Mutations in a nanobody designed against 5-oxoprolinase subunit PxpB

The target was the 5-oxoprolinase subunit PxpB from Bacillaceae.

Target sequence: MTVEYTLFPLCEYAVTVRFSDRIDEDVNDIVHQTAARLQAERKEGIEEIVPAFSSLTIYYDPLVIDYIGIGAWLRKNIRRSEQAVRRSARTVVIPVCYGGEFGPDLPDVARFHGMTEDEVIALHSAGRYRVYMIGFSPGFAYLGGLSPRLATPRRSVPRTKVPAGSVGIAGGQTGVYPLATPGGWQLIGRTPLKLFDPHREKPSLLAAGDIVAFQPIGADEFARWSEEHD

Starting nanobody, numbered sequentially along the chain: QVQLQESGGGLVQPGGSLRLSCAASGSIFRFDRMGWYRQTPGNQRELVATIVNTVPIEYADSLKGRFTISRENAENTVYLQMNSLKPEDTAIYYCKYELLRGGRYLEDYWGQGTQVTVSS

Predicted structure:
Amino acid sequence: MTVEYTLFPLCEYAVTVRFSDRIDEDVNDIVHQTAARLQAERKEGIEEIVPAFSSLTIYYDPLVIDYIGIGAWLRKNIRRSEQAVRRSARTVVIPVCYGGEFGPDLPDVARFHGMTEDEVIALHSAGRYRVYMIGFSPGFAYLGGLSPRLATPRRSVPRTKVPAGSVGIAGGQTGVYPLATPGGWQLIGRTPLKLFDPHREKPSLLAAGDIVAFQPIGADEFARWSEEHD
Amino acid sequence: QVQLQESGGGLVQPGGSLRLSCAASGSIFRFDRMGWYRQTPGNQRELVATIVNTVPIEYADSLKGRFTISRENAENTVYLQMNSLKPEDTAIYYCKYELLRGGRYLEDYWGQGTQVTVSS
Repeated sequence: MTVEYTLFPLCEYAVTVRFSDRIDEDVNDIVHQTAARLQAERKEGIEEIVPAFSSLTIYYDPLVIDYIGIGAWLRKNIRRSEQAVRRSARTVVIPVCYGGEFGPDLPDVARFHGMTEDEVIALHSAGRYRVYMIGFSPGFAYLGGLSPRLATPRRSVPRTKVPAGSVGIAGGQTGVYPLATPGGWQLIGRTPLKLFDPHREKPSLLAAGDIVAFQPIGADEFARWSEEHD
Repeated sequence: QVQLQESGGGLVQPGGSLRLSCAASGSIFRFDRMGWYRQTPGNQRELVATIVNTVPIEYADSLKGRFTISRENAENTVYLQMNSLKPEDTAIYYCKYELLRGGRYLEDYWGQGTQVTVSS
């Protein structure tokens, strides 16, 4: 079901997203969910995001981002939120071997937050992550719901090859690389599941609206998984 | 080869609670999918709830928070906690075990079922 909204320029430095003229608990929930999404994906130039009962007002610096740019950003991020909410929630469990050769950046993520590696693993694997959309990089799912306590900047120097199945953190997002590619996400683990396989009836394992639950496995389970269950 | 044994069914008054158990034995893998299904006379088996490892995956919409599926990793047993039972919950409850192969669930095993009767 499509979330309907209208963009109203309020002035040269503000735009209002109106979801409904009615006071409605369902619409108010959409407003707050959308506001949280937009705040998590906040780009340079956005100064404030103000929710109301059935609308959002975004204040921005017009010297950094213009109305066309803010409109494109809003439509992109509202569409992502819409896709994540619309289907009956199907939960997909993704086994993850955390740390070591599977998650070489886990120690750095832990240190960045003043946590142990086990605390990072516990917090990350306790999360429930909604798939906002599947990107043009085949099978790459954009996930929301990462705890702010785990938000970690991208690597300053990207890796030239990130193994397929790598689980990472970048800014306020977590996700899984479906294929071996270059990338700058902080790698905390790896799954033996194939998130993308062009020979399957449905090549992408994940779809918009799915809920991802990461579950820790050991290295021996990872190895057996690749041989026995794939 | 997987074998399933259900237990915990019986007679209960409306509004009461029961806890069903399904003990799995054989070649068990915690990322295989287990679940509960139920069947009333003259009808097809219907989904109640499914679980992978310790993560509940799906509940039938009609149950709306009255039933909770859970799994203890140390024992290959899945539980169904059924609260606020109604006469329409009267059915044979079956445990199902589905093998994970290549990201898909391709083979299944069923238990013999346990009767739940909700009446005064």

All structures and binding effects described here were computed rather than measured, and experiments might show otherwise.

(1) The first candidate carried F29L+R30S+I57L+L100M. In the starting design, which served as the initial reference, F29 of CDR1 lay against target W225 and H229, while R30 formed a salt bridge with target E221 and a hydrogen bond to the P216 backbone. I57 of CDR2 touched target T91, and L100 of CDR3 touched target W225. In the prediction, the candidate seemed to bind far less strongly than the reference, and it was dropped. No reliable pose emerged. Serine lacks the charge and reach of arginine, which may have mattered, but the four effects could not be separated.

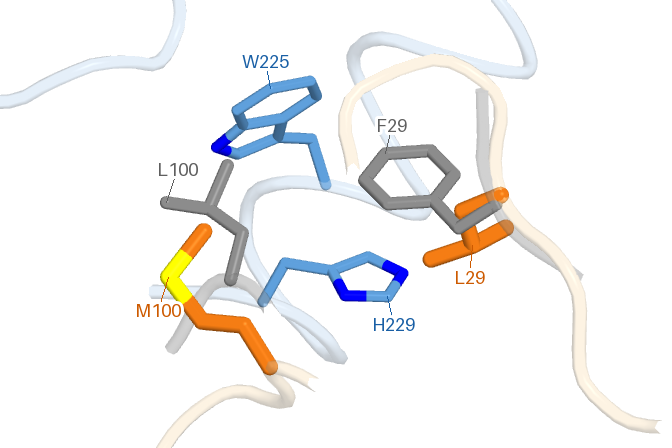
L100M and F29L, overlaid on the earlier pose near target W225 and H229, with old side chains in gray, new ones in orange and target residues in blue. These views use one predicted model apiece and draw its polar contacts as dashes; a bond that most other predictions lack is treated as absent in the text.

(2) F31M+L100I changed the leucine beside target W225 and the CDR1 phenylalanine that nestled among target V93, P95, Q215, I217 and W225. The predicted grip on the target loosened sharply, and the reference stood. The new side chains could not be placed with confidence. Flexible methionine may fill this largely nonpolar site less well than a flat ring, although the altered branching at position 100 could also have contributed.

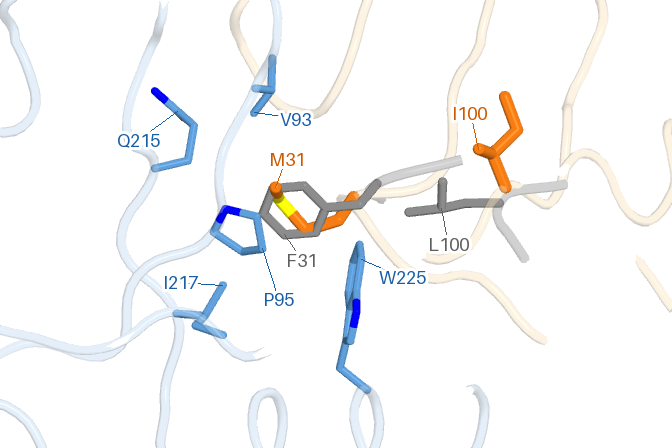
F31M and L100I with target V93, P95, Q215, I217 and W225.

(3) F29S+N53G+L100Y+R101V involved all three binding loops. Binder F29 and L100 had both touched target W225, F29 also met H229, and binder N53 and R101 had hydrogen-bonded to target Q215 and H229, respectively. According to the prediction, the candidate bound far worse than the reference, and it was discarded. Its placement was uncertain. Neither glycine nor valine can form a side-chain hydrogen bond, which offered one possible explanation.

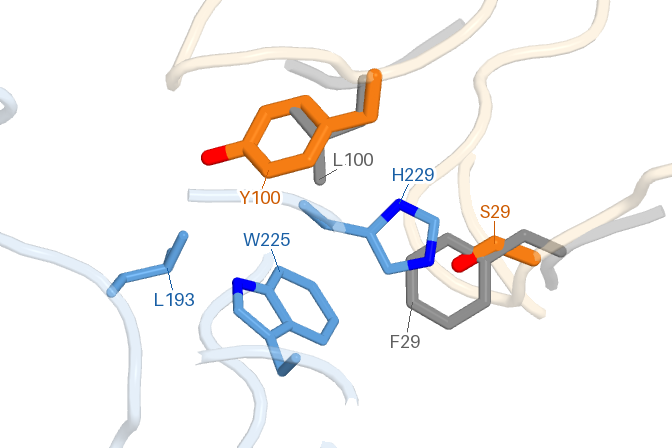
L100Y and F29S, overlaid on the earlier pose, with target L193, W225 and H229.

(4) P56V+L99R replaced a CDR2 proline that only grazed target T91 and a CDR3 leucine with no lasting target contact. The pair was predicted to be affinity-enhancing, and the candidate became the reference. The pose shifted so that V56 took over from binder V55 against target V93, A213 and Q215. V55 gained a backbone hydrogen bond with target R128, binder E58 bonded to target T91, and binder R104 came near the similarly charged target R200. Since R99 made no steady contact, a better fit of CDR2 against the target's strands was the likelier cause, though neither mutation was tested alone.

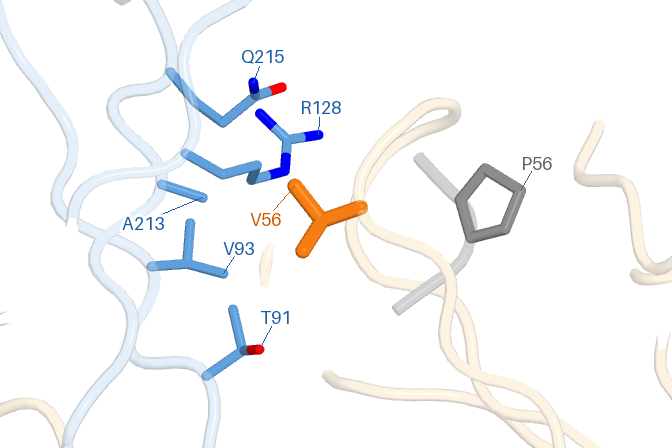
P56V, with the old binder overlaid on the new pose, beside target T91, V93, R128, A213 and Q215.

(5) V52T+N53S altered two CDR2 neighbors: V52 had rested on target V93, and N53 had hydrogen-bonded to target Q215. Following these mutations, predicted binding was greatly reduced, and neither was kept. There was no dependable structure to inspect. Threonine may have put a hydroxyl against a nonpolar surface, and serine may have been too short to reach the glutamine.

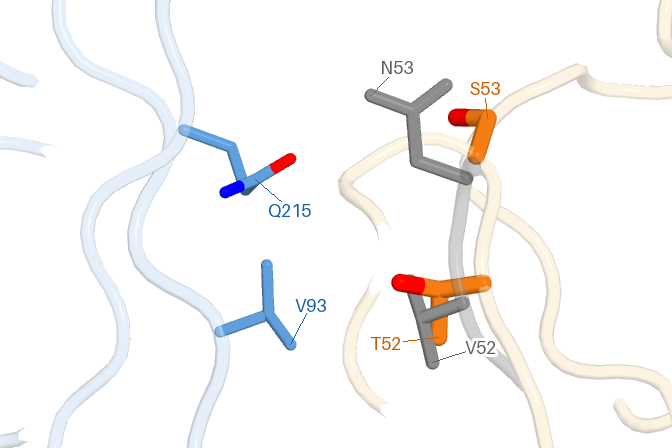
V52T and N53S, overlaid on the earlier pose, with target V93 and Q215.

(6) F29S+I57T removed the ring lying against target W225 and H229, along with an isoleucine that no longer touched the target consistently. The modelled candidate seemed to bind more strongly than the reference and replaced it. S29 both touched and hydrogen-bonded to target H229, and binder L100 gained contact with the same histidine. A small polar side chain may have suited this polar ring, although an indirect contribution from T57, which made no steady contact, remained possible.

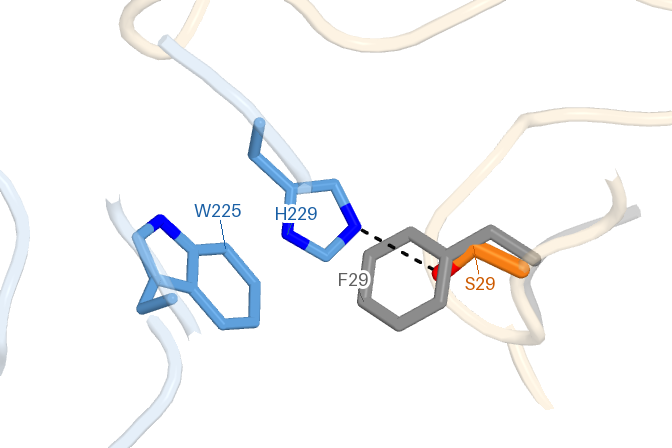
F29S with target W225 and H229.

(7) The next candidate carried I28T+N53G+G103F+Y105I. Binder N53 had bonded to target Q215, and G103 of CDR3 had brushed target L193 and L205, whereas binder I28 and Y105 had no stable contacts. The computed grip loosened greatly, so the reference was retained. The model did not settle on a pose. Loss of the N53 amide was again a plausible cause, as was crowding from a bulky ring in place of glycine.

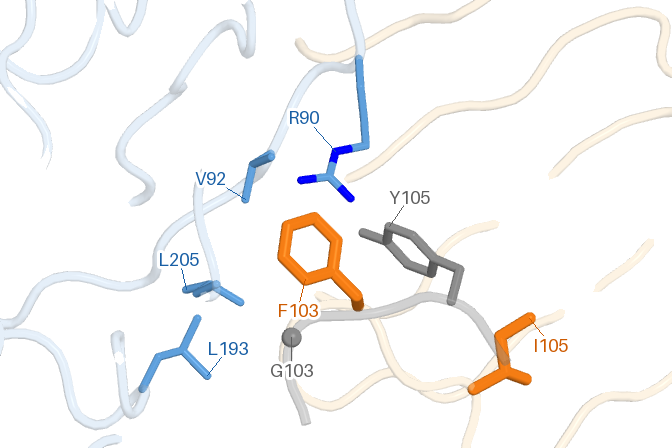
G103F and Y105I with target R90, V92, L193 and L205.

(8) S29F+D108A reverted the serine bonded to target H229 and removed a CDR3 charge that had no steady partner on the target. The prediction had this candidate binding worse than the reference, and it was not adopted. F29 again lay against target W225 and H229, but binder R30 lost its bond to the target P216 backbone, and binder L100 lost contact with H229. The larger ring may have displaced its neighbors, or D108A may have altered the shape of CDR3.

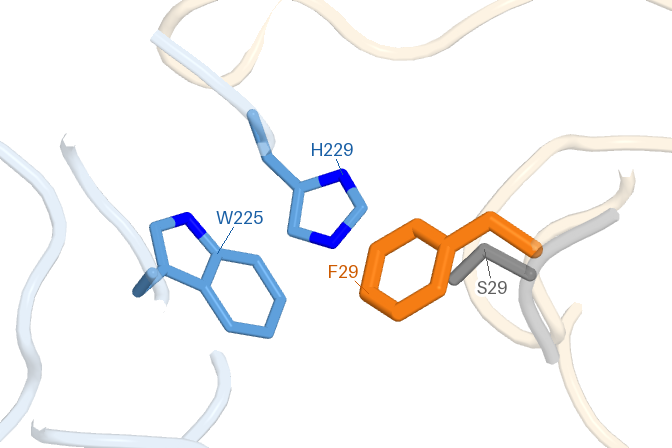
S29F with target W225 and H229.

(9) R30F+F31M changed adjacent CDR1 residues. R30 had engaged target E221 and the P216 backbone, and F31 had occupied the site formed by target V93, P95, Q215, I217 and W225. The combination was predicted to be strongly affinity-reducing and was set aside. No trustworthy pose was obtained. Phenylalanine can supply neither of the arginine's polar interactions, and a ring at position 30 probably could not stand in for the one lost at 31.

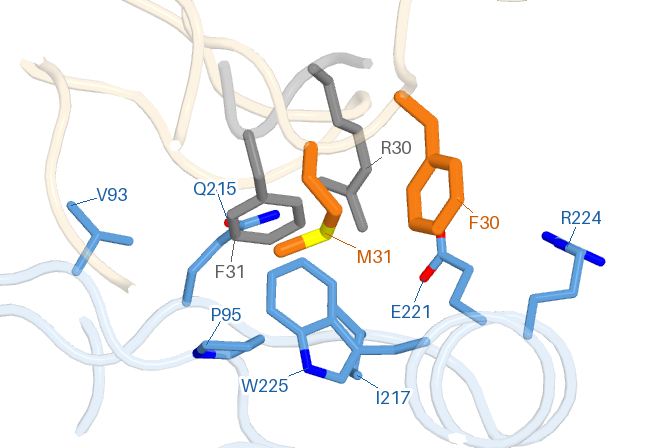
F31M and R30F with target V93, P95, Q215, I217, E221, R224 and W225.

(10) F31L+V56I exchanged the same phenylalanine and the CDR2 valine that sat on target V93, A213 and Q215 for other nonpolar residues. Following the exchange, modelled binding was much reduced, and the reference was unchanged. L31 reached only target Q215 and W225, and I56 only A213 and Q215. Binder S29 and L100 also lost their packing against target H229. With both new side chains off V93, and L31 also off P95 and I217, shape appeared to matter here beyond nonpolar character alone.

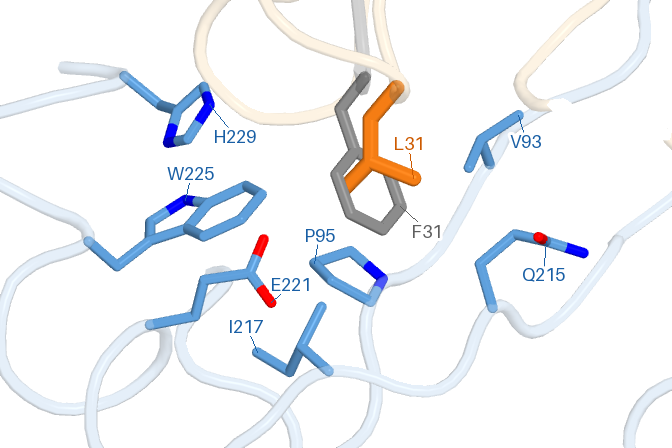
F31L with target V93, P95, Q215, I217, E221, W225 and H229.

(11) F31V+V55P replaced the ring spanning target V93 to W225 and a CDR2 valine in light contact with target R128 and Q215. This candidate seemed, in the model, to bind far less strongly than the reference and was dropped. Its contacts could not be assigned reliably. Valine was probably too short for the F31 site, and proline, which constrains the backbone and lacks an amide hydrogen, may have distorted CDR2.

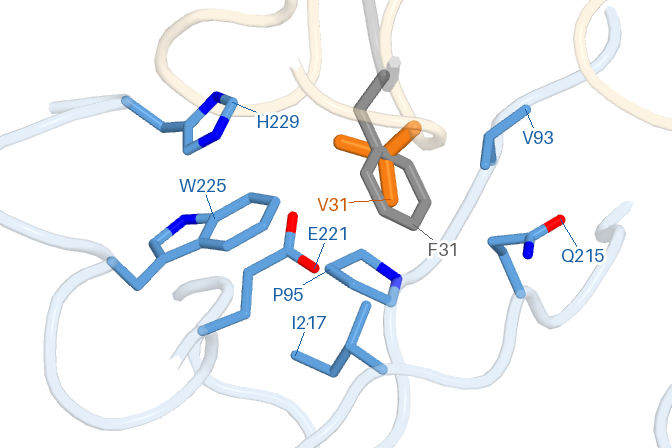
F31V with target V93, P95, Q215, I217, E221, W225 and H229.

(12) L100T+G102S lay in CDR3, where L100 had leaned on target W225 and H229 and G102 had shared a main-chain hydrogen bond with H229. The predicted grip loosened markedly, and the reference stayed. The nanobody adopted a different pose, with T100 against target V93, S102 against target W225, and both forming backbone hydrogen bonds with target Q215. These new bonds apparently did not compensate for the lost arrangement, which may have depended on a larger nonpolar residue at 100, the flexibility of glycine at 102, or both.

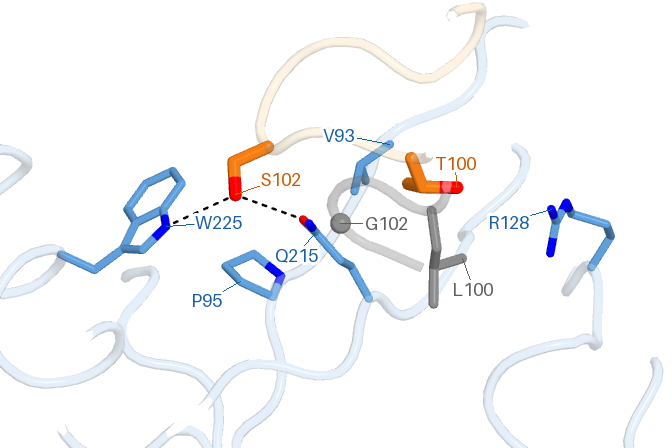
G102S and L100T, with the old binder overlaid on the new pose, beside target V93, P95, R128, Q215 and W225.

(13) S29F+E58D+L100F+L106T spanned all three loops. Binder S29 had bonded to target H229, E58 had bonded to target T91, L100 had touched target W225 and H229, and L106 had no persistent contact. According to the prediction, the candidate bound better than the reference, and all four mutations were carried forward. F29 lay against target W225 and H229, D58 kept the T91 bond, and F100 reached target L193 as well as W225. Binder G102 lost its main-chain bond to H229. A ring bridging L193 and W225 was a plausible source of the gain but was not isolated. S29F had now accompanied both a loss and a gain, leaving its own effect unclear.

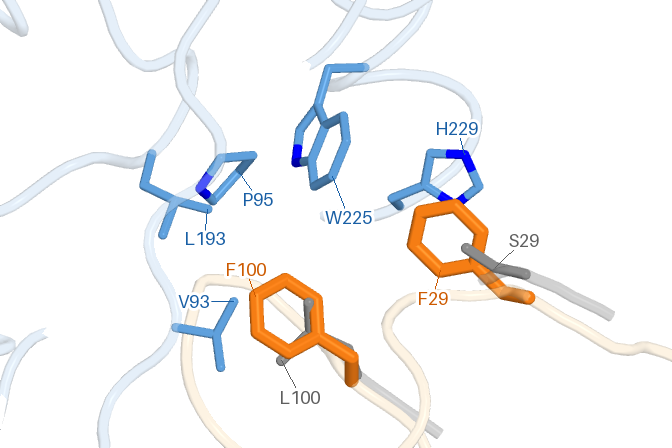
L100F and S29F with target V93, P95, L193, W225 and H229.

(14) F29L+F31V+D58G+G102R replaced both CDR1 rings adjoining target W225, the aspartate bonded to target T91, and a glycine that skimmed target L193, R200, L205, H229 and D230. The set was computed to be severely affinity-reducing and was discarded. No convincing pose was found. Lost aromatic packing and the missing T91 bond were likely contributors, and the new arginine may have been repelled by target R200.

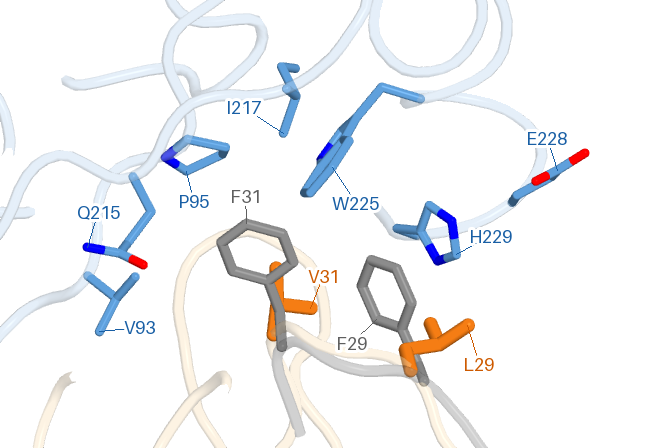
F31V and F29L, overlaid on the earlier pose, with target V93, P95, Q215, I217, W225, E228 and H229.

(15) This candidate carried F29L+R33K+V55T+Y105G. Binder F29 had contacted target W225 and H229, V55 had a backbone hydrogen bond with target R128, Y105 only grazed target V93, and R33 had no steady contact. Following these mutations, predicted binding fell steeply, and the reference was kept. The pose was uncertain, and the earlier contacts did not clearly explain so large a loss, given that serine had been tolerated at position 29. A change in loop conformation was one possibility.

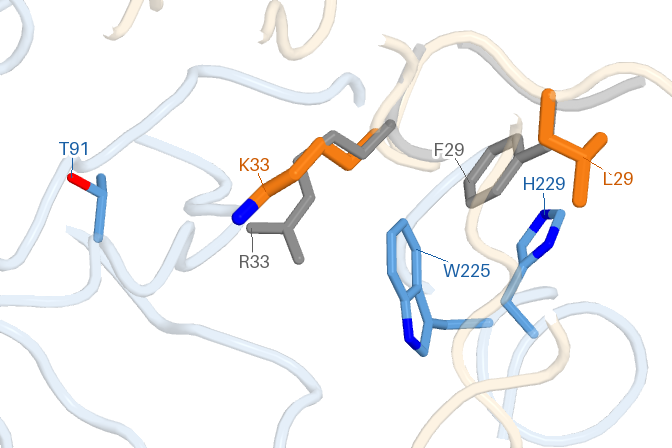
F29L and R33K, overlaid on the earlier pose, with target T91, W225 and H229.

The best design overall was candidate 13, which differed from the start by P56V+I57T+E58D+L99R+L100F+L106T. It was predicted to bind far better than the starting nanobody, and its interface was modelled with confidence.

Final sequence: QVQLQESGGGLVQPGGSLRLSCAASGSIFRFDRMGWYRQTPGNQRELVATIVNTVVTDYADSLKGRFTISRENAENTVYLQMNSLKPEDTAIYYCKYERFRGGRYTEDYWGQGTQVTVSS

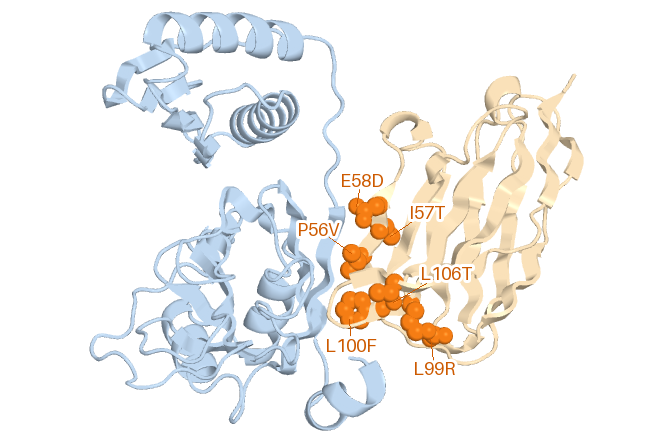
The whole final complex, with the target in pale blue, the binder in pale orange and side chains that differ from the start as orange spheres.

Taken together, the predictions favored a binder that covered the largely nonpolar surface between the target's strands and the helix bearing W225. Binder F31 was central, contacting target V93, P95, Q215, I217 and W225, and every candidate with methionine, leucine or valine there was predicted to bind far worse. Valines at binder positions 52 and 56 covered target V93, and a large nonpolar residue at 100, phenylalanine in the best design, met target W225. Position 29 was more permissive, with both phenylalanine and serine appearing in improved designs, though leucine never did.

Around this core, the favored designs kept arginine at 30 for target E221 and the P216 backbone, asparagine at 53 for target Q215, and an acidic residue at 58 for target T91. In the final model, binder V55 had a backbone hydrogen bond with target R128, and binder R104 lay on target L205 and bonded to the K202 and S204 backbones despite the nearby positive charges of target R90 and R200. The predictions disfavored combinations that removed the ring at 31, replaced R30 or N53, put threonine at 52 or 100, or added side chains to G102 or G103. Because every candidate carried several mutations, each of these preferences remained an inference.